# A nanobody against acylphosphatase

## The strand and helix site

The starting design is a nanobody that sits against a strand and a neighbouring helix of acylphosphatase from Thermanaerovibrio. All structures and binding changes here are computational predictions, not measurements.

Target: MTLSCGDEKVALRVLVRGRVQGVGFRHFVHMKAAELGLSGFVRNVGEDQVEALLVGPRSAVEAAVEATSRGPRWSRVDQLSTQPVPLEACEDGPFRVLTSI

Starting design: QVQLQESGGGLVQAGGSLRLSCAASGQTFSIKTMGWFRQAPGKEREFVALIDWDRGTKYYADSVQGRFTISRDNAETTVYLQMNSLKPEDTAVYYCAAARRRPRFYSDNMDYWGQGTQVTVSS

A model of the two together, with the target as the first chain:
Amino acid sequence: MTLSCGDEKVALRVLVRGRVQGVGFRHFVHMKAAELGLSGFVRNVGEDQVEALLVGPRSAVEAAVEATSRGPRWSRVDQLSTQPVPLEACEDGPFRVLTSI
Amino acid sequence: QVQLQESGGGLVQAGGSLRLSCAASGQTFSIKTMGWFRQAPGKEREFVALIDWDRGTKYYADSVQGRFTISRDNAETTVYLQMNSLKPEDTAVYYCAAARRRPRFYSDNMDYWGQGTQVTVSS
Repeated sequence: MTLSCGDEKVALRVLVRGRVQGVGFRHFVHMKAAELGLSGFVRNVGEDQVEALLVGPRSAVEAAVEATSRGPRWSRVDQLSTQPVPLEACEDGPFRVLTSI
Repeated sequence: QVQLQESGGGLVQAGGSLRLSCAASGQTFSIKTMGWFRQAPGKEREFVALIDWDRGTKYYADSVQGRFTISRDNAETTVYLQMNSLKPEDTAVYYCAAARRRPRFYSDNMDYWGQGTQVTVSS
């Protein structure tokens, strides 16, 4: 499906808290981001958080956030926070799974 | 049609707390998202906190994460914003907002708006 010409590119850092580790959450986010053609990364943070950077057309980033808020079958997302990121701070390329921090 | 009524704004010292409330009336069965945006002088209206009405998932702007808590009362279709550890940069008009779709964090995604309530944080 071809995106419309008016769909602006954005970058959004997302931090998810809940039962989101050890349940396939990073793989889920990776697959959704790839499906939507997004760049960025996902990684575990601490014991109960997942961080993602989602870069791409605004509509695709919004769809990825919606999917991330739902999560995979065994997860529970309690909170999600967002932070806009300047595009010049982001690299193009395939969406990556990064090591935990 | 949905009407949103805010209350609870005011003047507070830095480090203080305020609690905002917003009651929805009218065709509230259609609401999927409810929460708060804010607009400081000379700035664009920005996302603060939203709740997914079906799932209960809470969304926050990073700038308020850990200090503000959104909550709800399903029986009254009411949302609250508990604002703790307030800073002068939190000074803004706070708007209740609602939408008939699941949460999106841009103001143009909202279908209904309240009139706004002023929050002023002095140092």

Numbering is sequential along each chain, not by an antibody scheme. Target residues are always labelled as such; all others belong to the binder.

K58, Y60 and D62 pair their backbones with the strand at target D78, L80 and T82. In CDR2, R55 and Y59 reach the helix at target R70 and S69. CDR3 covers more of this helix, with F105 against target V65 and salt bridges from R104 to target E62 and from D108 to target R58. Each design is compared with its parent, the best design so far.

## CDR2 and CDR3 along the helix

Here T57S and D108E are examined together. T57 only grazes target V77 and D78, while D108 pairs with target R58. Predicted binding is greatly diminished, and no reliable pose emerges. Both substitutions are conservative, but a lost methyl group or a longer acidic side chain could each disturb the fit.

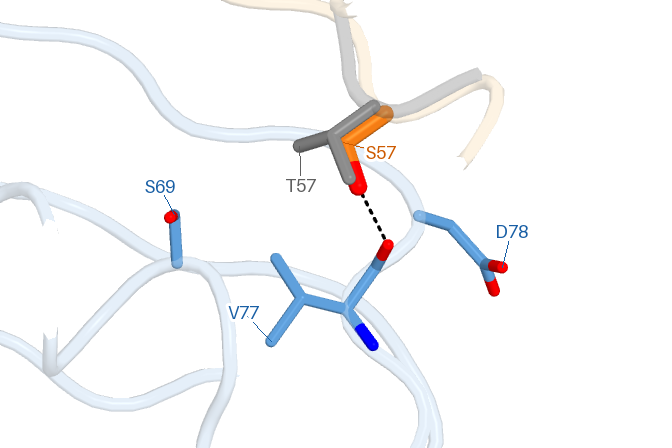
T57S beside target S69, V77 and D78, with the old side chain gray, the new one orange and target residues blue. Here and below, any dashes link polar atoms that lie close in one sampled model; the text follows the consensus of the predictions, so the two can differ.

The next design combines R55G and F105I. R55 lies against target R70 despite their like charges, and F105 rests on target V65 and T82. The pair is predicted to weaken binding sharply, leaving the placement uncertain. Glycine removes a side chain and isoleucine branches close to the backbone, so packing may suffer at either site.

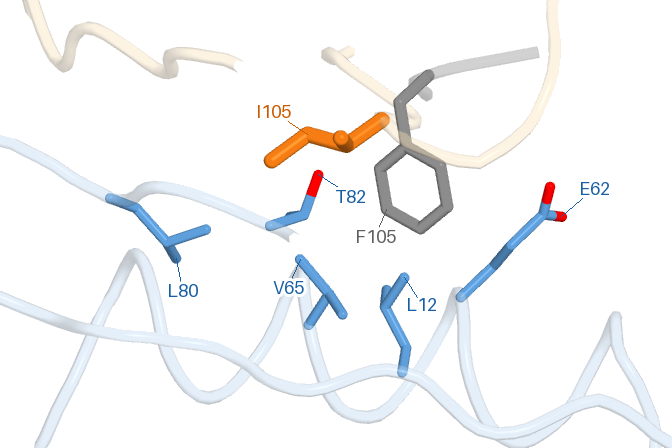
F105I overlaid on the parent's pose, near target L12, V65 and T82.

R102Q, R104E, F105D and Y106S rewrite CDR3, where R102 is near target R70, R104 pairs with target E62, F105 covers target V65, and Y106 leans on target R58 and E62. Per the model, the set probably lowers affinity steeply. There is no dependable pose, though new carboxylates near target E62 and the loss of aromatic packing are plausible causes.

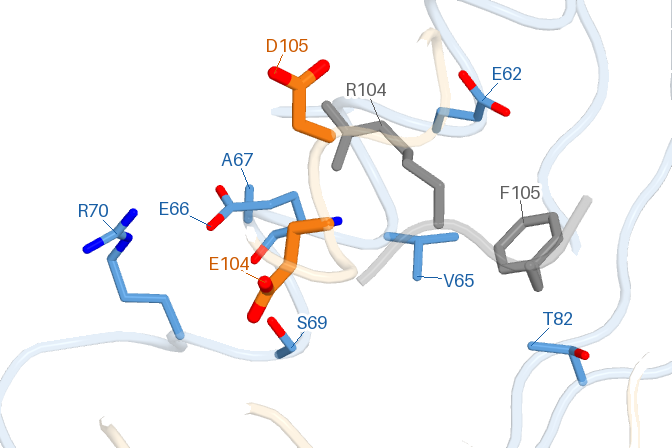
F105D and R104E overlaid on the parent's pose, near target E62, V65 and E66.

R102H and D108E replace the arginine near target R70 and the aspartate paired with target R58. In predicted binding, they make the design inferior to the parent, with its position unresolved. Histidine should ease charge repulsion, but any such relief appears insufficient in this combination.

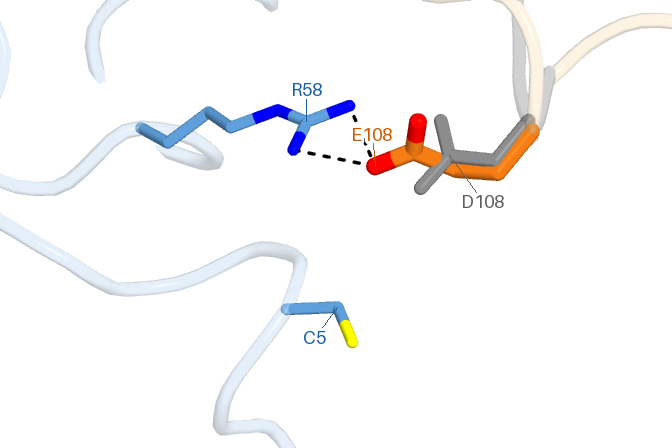
D108E beside target C5 and R58.

Y106N alone replaces the ring lying on target R58 and E62. The computed result is a large loss of binding relative to the parent. No trustworthy pose remains, which suggests that the small amide cannot replace tyrosine's broad contact with these long side chains.

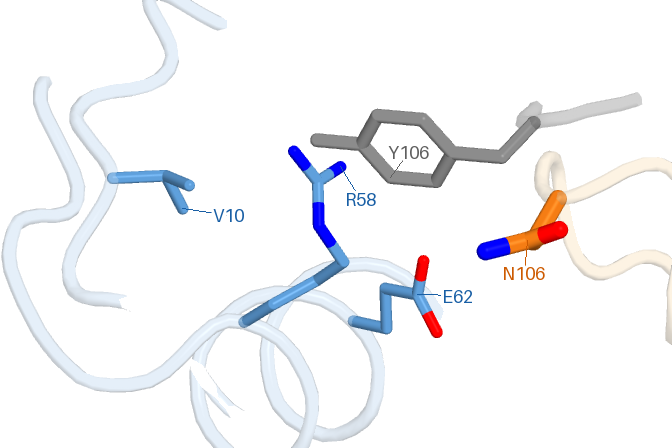
Y106N beside target V10, R58 and E62.

Here R55E, R102H, R104H and N109K are examined. R55 and R102 neighbour target R70, R104 pairs with target E62, and N109 hydrogen bonds to target R58. Modelled binding is much diminished, and the complex is poorly defined. Glutamate could complement target R70, but losing a salt bridge and placing lysine near target R58 may outweigh that.

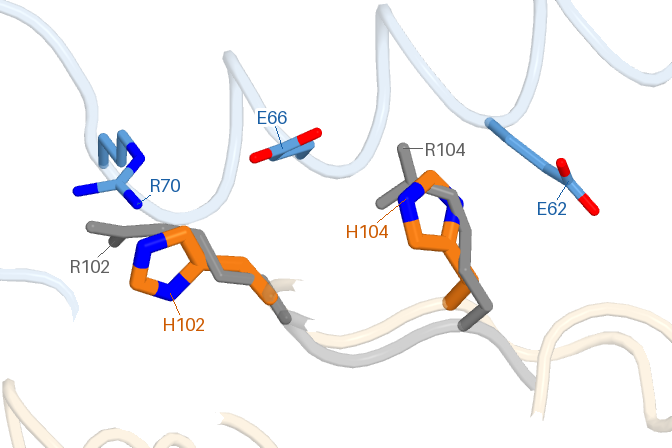
R104H and R102H beside target E62, E66 and R70.

N109R changes only the amide that hydrogen bonds to target R58. It is predicted to weaken binding severely, and the nanobody cannot be placed reliably. A bulky cation here plausibly crowds or repels the target's arginine.

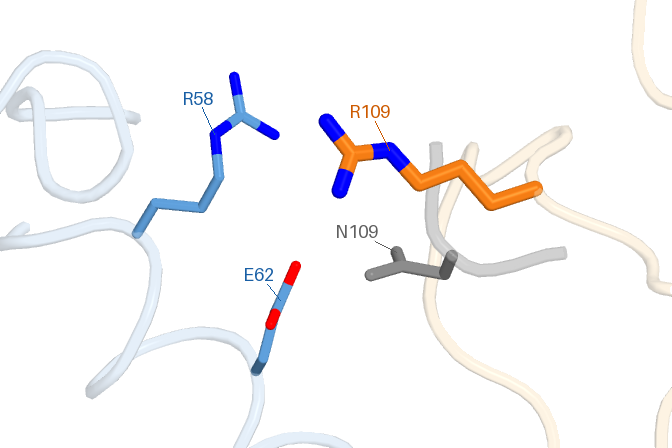
N109R beside target R58 and E62.

R55H, R104H, F105Y and Y106F alter residues touching target R70, E62, V65 and R58, respectively. Per the model, affinity probably falls a long way. With no credible pose, the cause is open, but keeping aromatic rings at 105 and 106 is evidently not enough in this set.

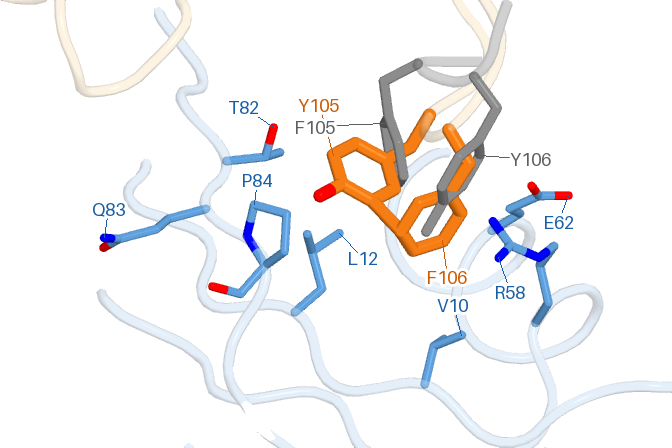
F105Y and Y106F among target V10, L12, R58, E62 and T82.

Y59F and F105L come next. Y59 hydrogen bonds to target S69 and touches target L80, while F105 meets target V65 and T82. The pair makes the design inferior to the parent in predicted binding, and its pose is uncertain. Phenylalanine lacks tyrosine's hydrogen-bonding hydroxyl and leucine offers less surface than a ring; either might matter.

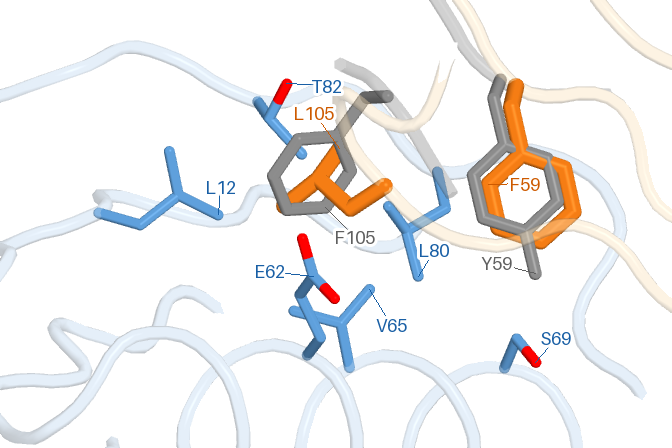
F105L and Y59F among target V65, S69, L80 and T82.

R55Y, T57I, Y59I and F105Q span both loops, replacing residues next to target R70, V77, S69 and V65, respectively. The predicted result is a heavy loss of binding, without a settled pose. A polar glutamine on a hydrophobic patch and the removal of the Y59 ring are both candidate explanations.

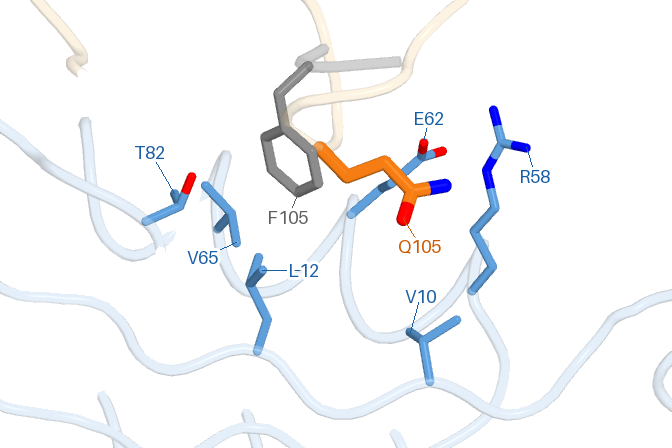
F105Q overlaid on the parent's pose, near target L12, V65 and T82.

## CDR2 at the strand edge

Here T57I is examined alone, at the threonine that skims target V77 and D78. Predicted binding is enhanced, and this design becomes the parent. I57 settles against target V77, and R55 gains a hydrogen bond to the backbone of target S69. Isoleucine keeps threonine's branched shape while adding nonpolar surface, which probably suits the valine opposite.

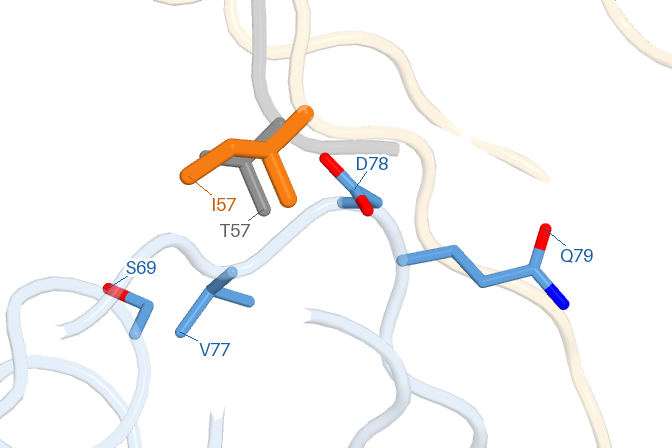
T57I beside target S69, V77, D78 and Q79.

K58T and N109S follow. In this parent, K58 pairs its backbone with target L80, and N109 hydrogen bonds to target E62. The substitutions are predicted to strengthen binding, and both carry forward. T58 pairs with target D78 as well as L80, S109 bonds to target R58, and Q65 meets target S81, although Y59 loses its bond to target S69. Threonine's preference for strands may steady the pairing, but its share cannot be separated from serine's.

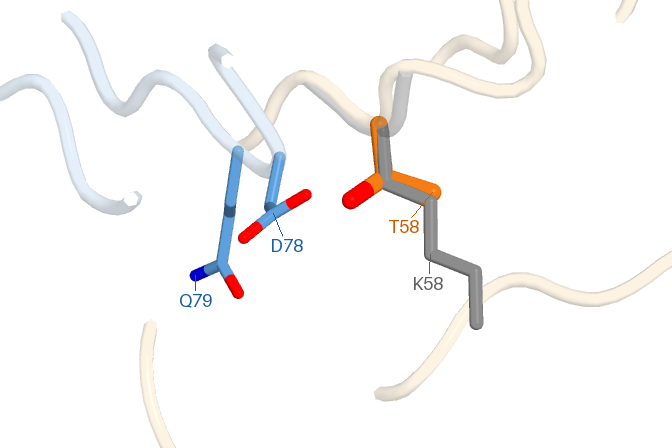
K58T beside target D78 and Q79.

## The loops and the charged helix face

P103V and D108S replace a proline with no lasting target contact and the aspartate paired with target R58. Per the model, they probably lower affinity greatly. V103 reaches target E66, S108 hydrogen bonds to target R58, and Y59 and F105 gain contacts. However, I57 leaves target V77, T58 loses target D78, and R102 loses a salt bridge that the parent makes to target E66. The new contacts seem not to repay the lost salt bridges and looser strand edge.

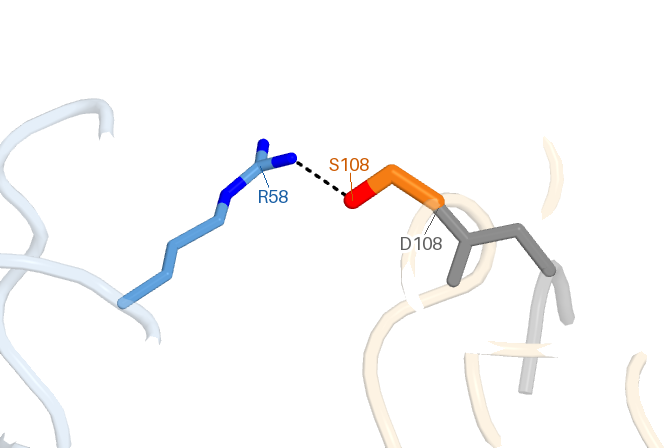
D108S beside target R58.

R55H, I57N, Y106K and D108Y touch both ends of the site. R55 bonds to target S69, I57 contacts target S69 and V77, and Y106 and D108 both engage target R58. In expected binding, the design is far inferior to the parent, with no convincing pose. A polar residue facing target V77 and a cation beside target R58 are likely mismatches.

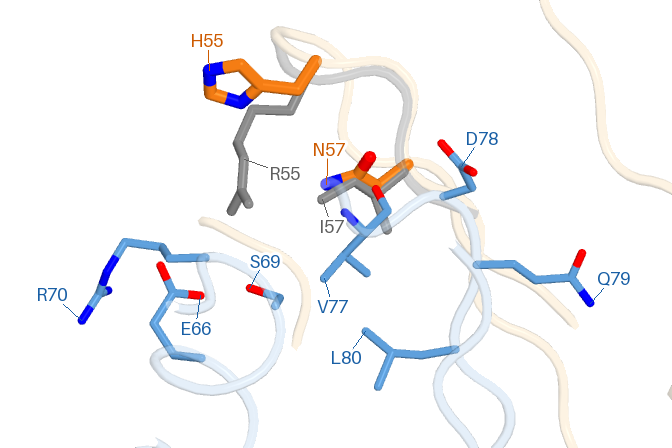
I57N and R55H overlaid on the parent's pose, near target S69, R70 and V77.

R104A and F105L shrink adjacent side chains. R104 forms salt bridges with target E62 and E66, and F105 contacts target L12, V65 and T82. The computed result is a gain in binding, and the design becomes the parent. A104 scarcely reaches target E62, but L105 keeps contact with target V65 and bonds through its backbone to target E62. P103 now lies on target E62, V65 and E66. Closer seating of the loop may outweigh the polar contacts lost at 55, 102, 104 and 109. F105L fares poorly alongside Y59F in the starting design, so its value may depend on context.

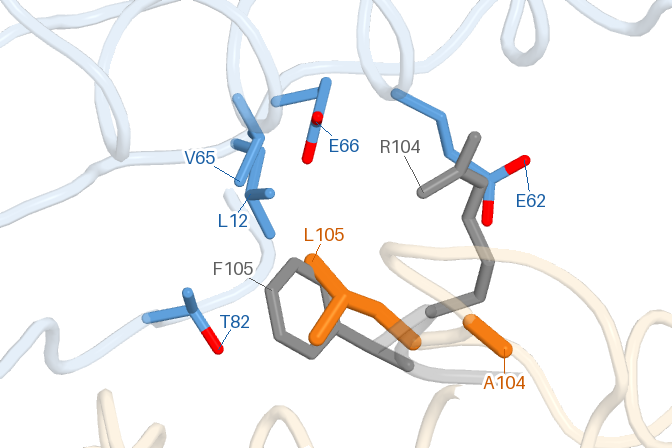
F105L and R104A among target L12, E62, V65, E66 and T82.

Here S107A and D108S are examined. S107 has no persistent target contact, while D108 still pairs with target R58. Predicted binding is strongly diminished. A107 likewise makes no lasting contact, and S108 only brushes target R58. The unreplaced salt bridge is a likely cause, though alanine could also affect the loop's shape.

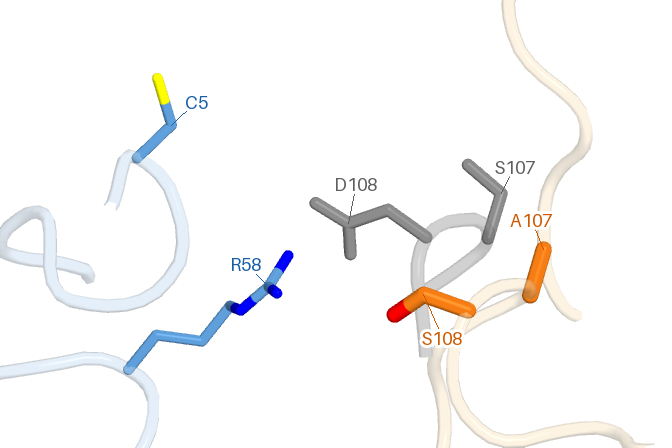
D108S and S107A beside target C5 and R58.

Y106Q and D108M remove the ring on target R58 and E62 and the charge paired with target R58. They are predicted to weaken binding drastically, and no reliable pose is found. These flexible, neutral side chains presumably leave the target's arginine without a good partner.

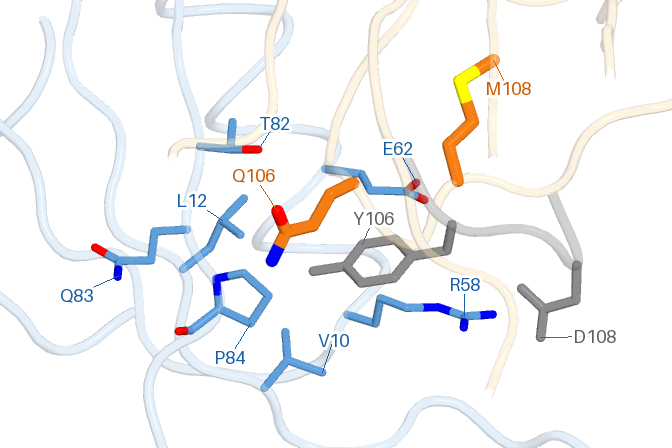
Y106Q and D108M overlaid on the parent's pose, near target V10, R58 and E62.

A99N, P103V, D108S and M110V come together. A99 and M110 have no stable target contact, P103 lies on target E62, V65 and E66, and D108 pairs with target R58. Per the model, the set probably boosts affinity, and it is kept. V103 covers the same helix residues, S108 hydrogen bonds to target R58, and Y59 replaces I57 against target S69. N99 and V110 remain without steady contacts. Since P103V with D108S is strongly unfavorable in an earlier parent, the contacts alone do not explain this gain. The changes at 99 and 110, or the smaller residues at 104 and 105, may let the loop accommodate the pair.

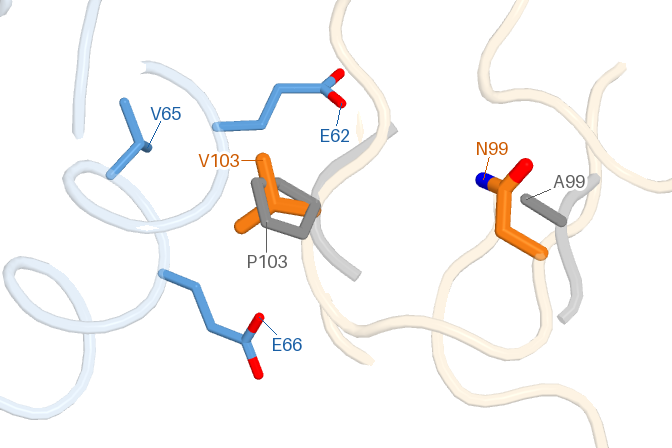
P103V and A99N with target E62, V65 and E66.

## The whole interface

This last design is the best overall, with predicted binding far better than that of the start. It carries T57I, K58T, A99N, P103V, R104A, F105L, D108S, N109S and M110V.

Final design: QVQLQESGGGLVQAGGSLRLSCAASGQTFSIKTMGWFRQAPGKEREFVALIDWDRGITYYADSVQGRFTISRDNAETTVYLQMNSLKPEDTAVYYCAANRRRVALYSSSVDYWGQGTQVTVSS

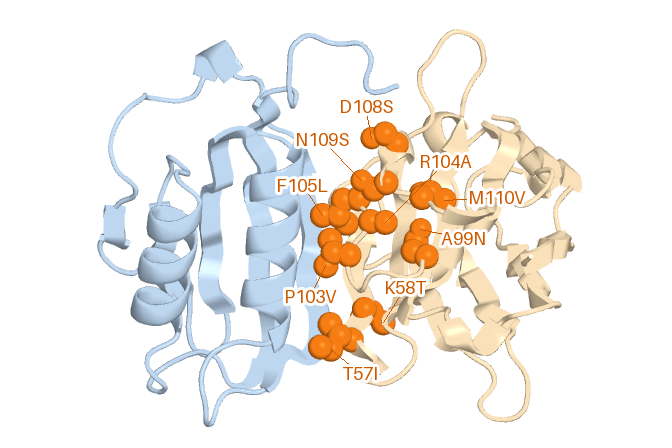
The final complex, with the target pale blue, the binder pale orange and side chains that differ from the start as orange spheres.

Along the strand, the predictions favor backbone pairing from T58, Y60 and D62 to target D78, L80 and T82. They also favor a branched hydrophobic residue at 57 against target V77, the only gain traced to a single substitution. R55 and Y59 supply hydrogen bonds to target S69, and every design replacing either fares worse, though always with other changes present.

Along the helix, the predictions favor compact nonpolar residues at 103 to 105, with V103 and L105 covering target V65. Tyrosine at 106 lies across target V10, R58 and E62, and a small hydrogen-bonding residue suits 109. Position 108 appears to need a partner for target R58: aspartate serves in most backgrounds, and serine is favored only in the final combination.

The predictions argue most directly against a small polar residue at 106 and a long cation at 109. Combined substitutions also caution against polar residues at 105, longer side chains at 108, and giving up the salt bridge to target R58 without support from the rest of the loop.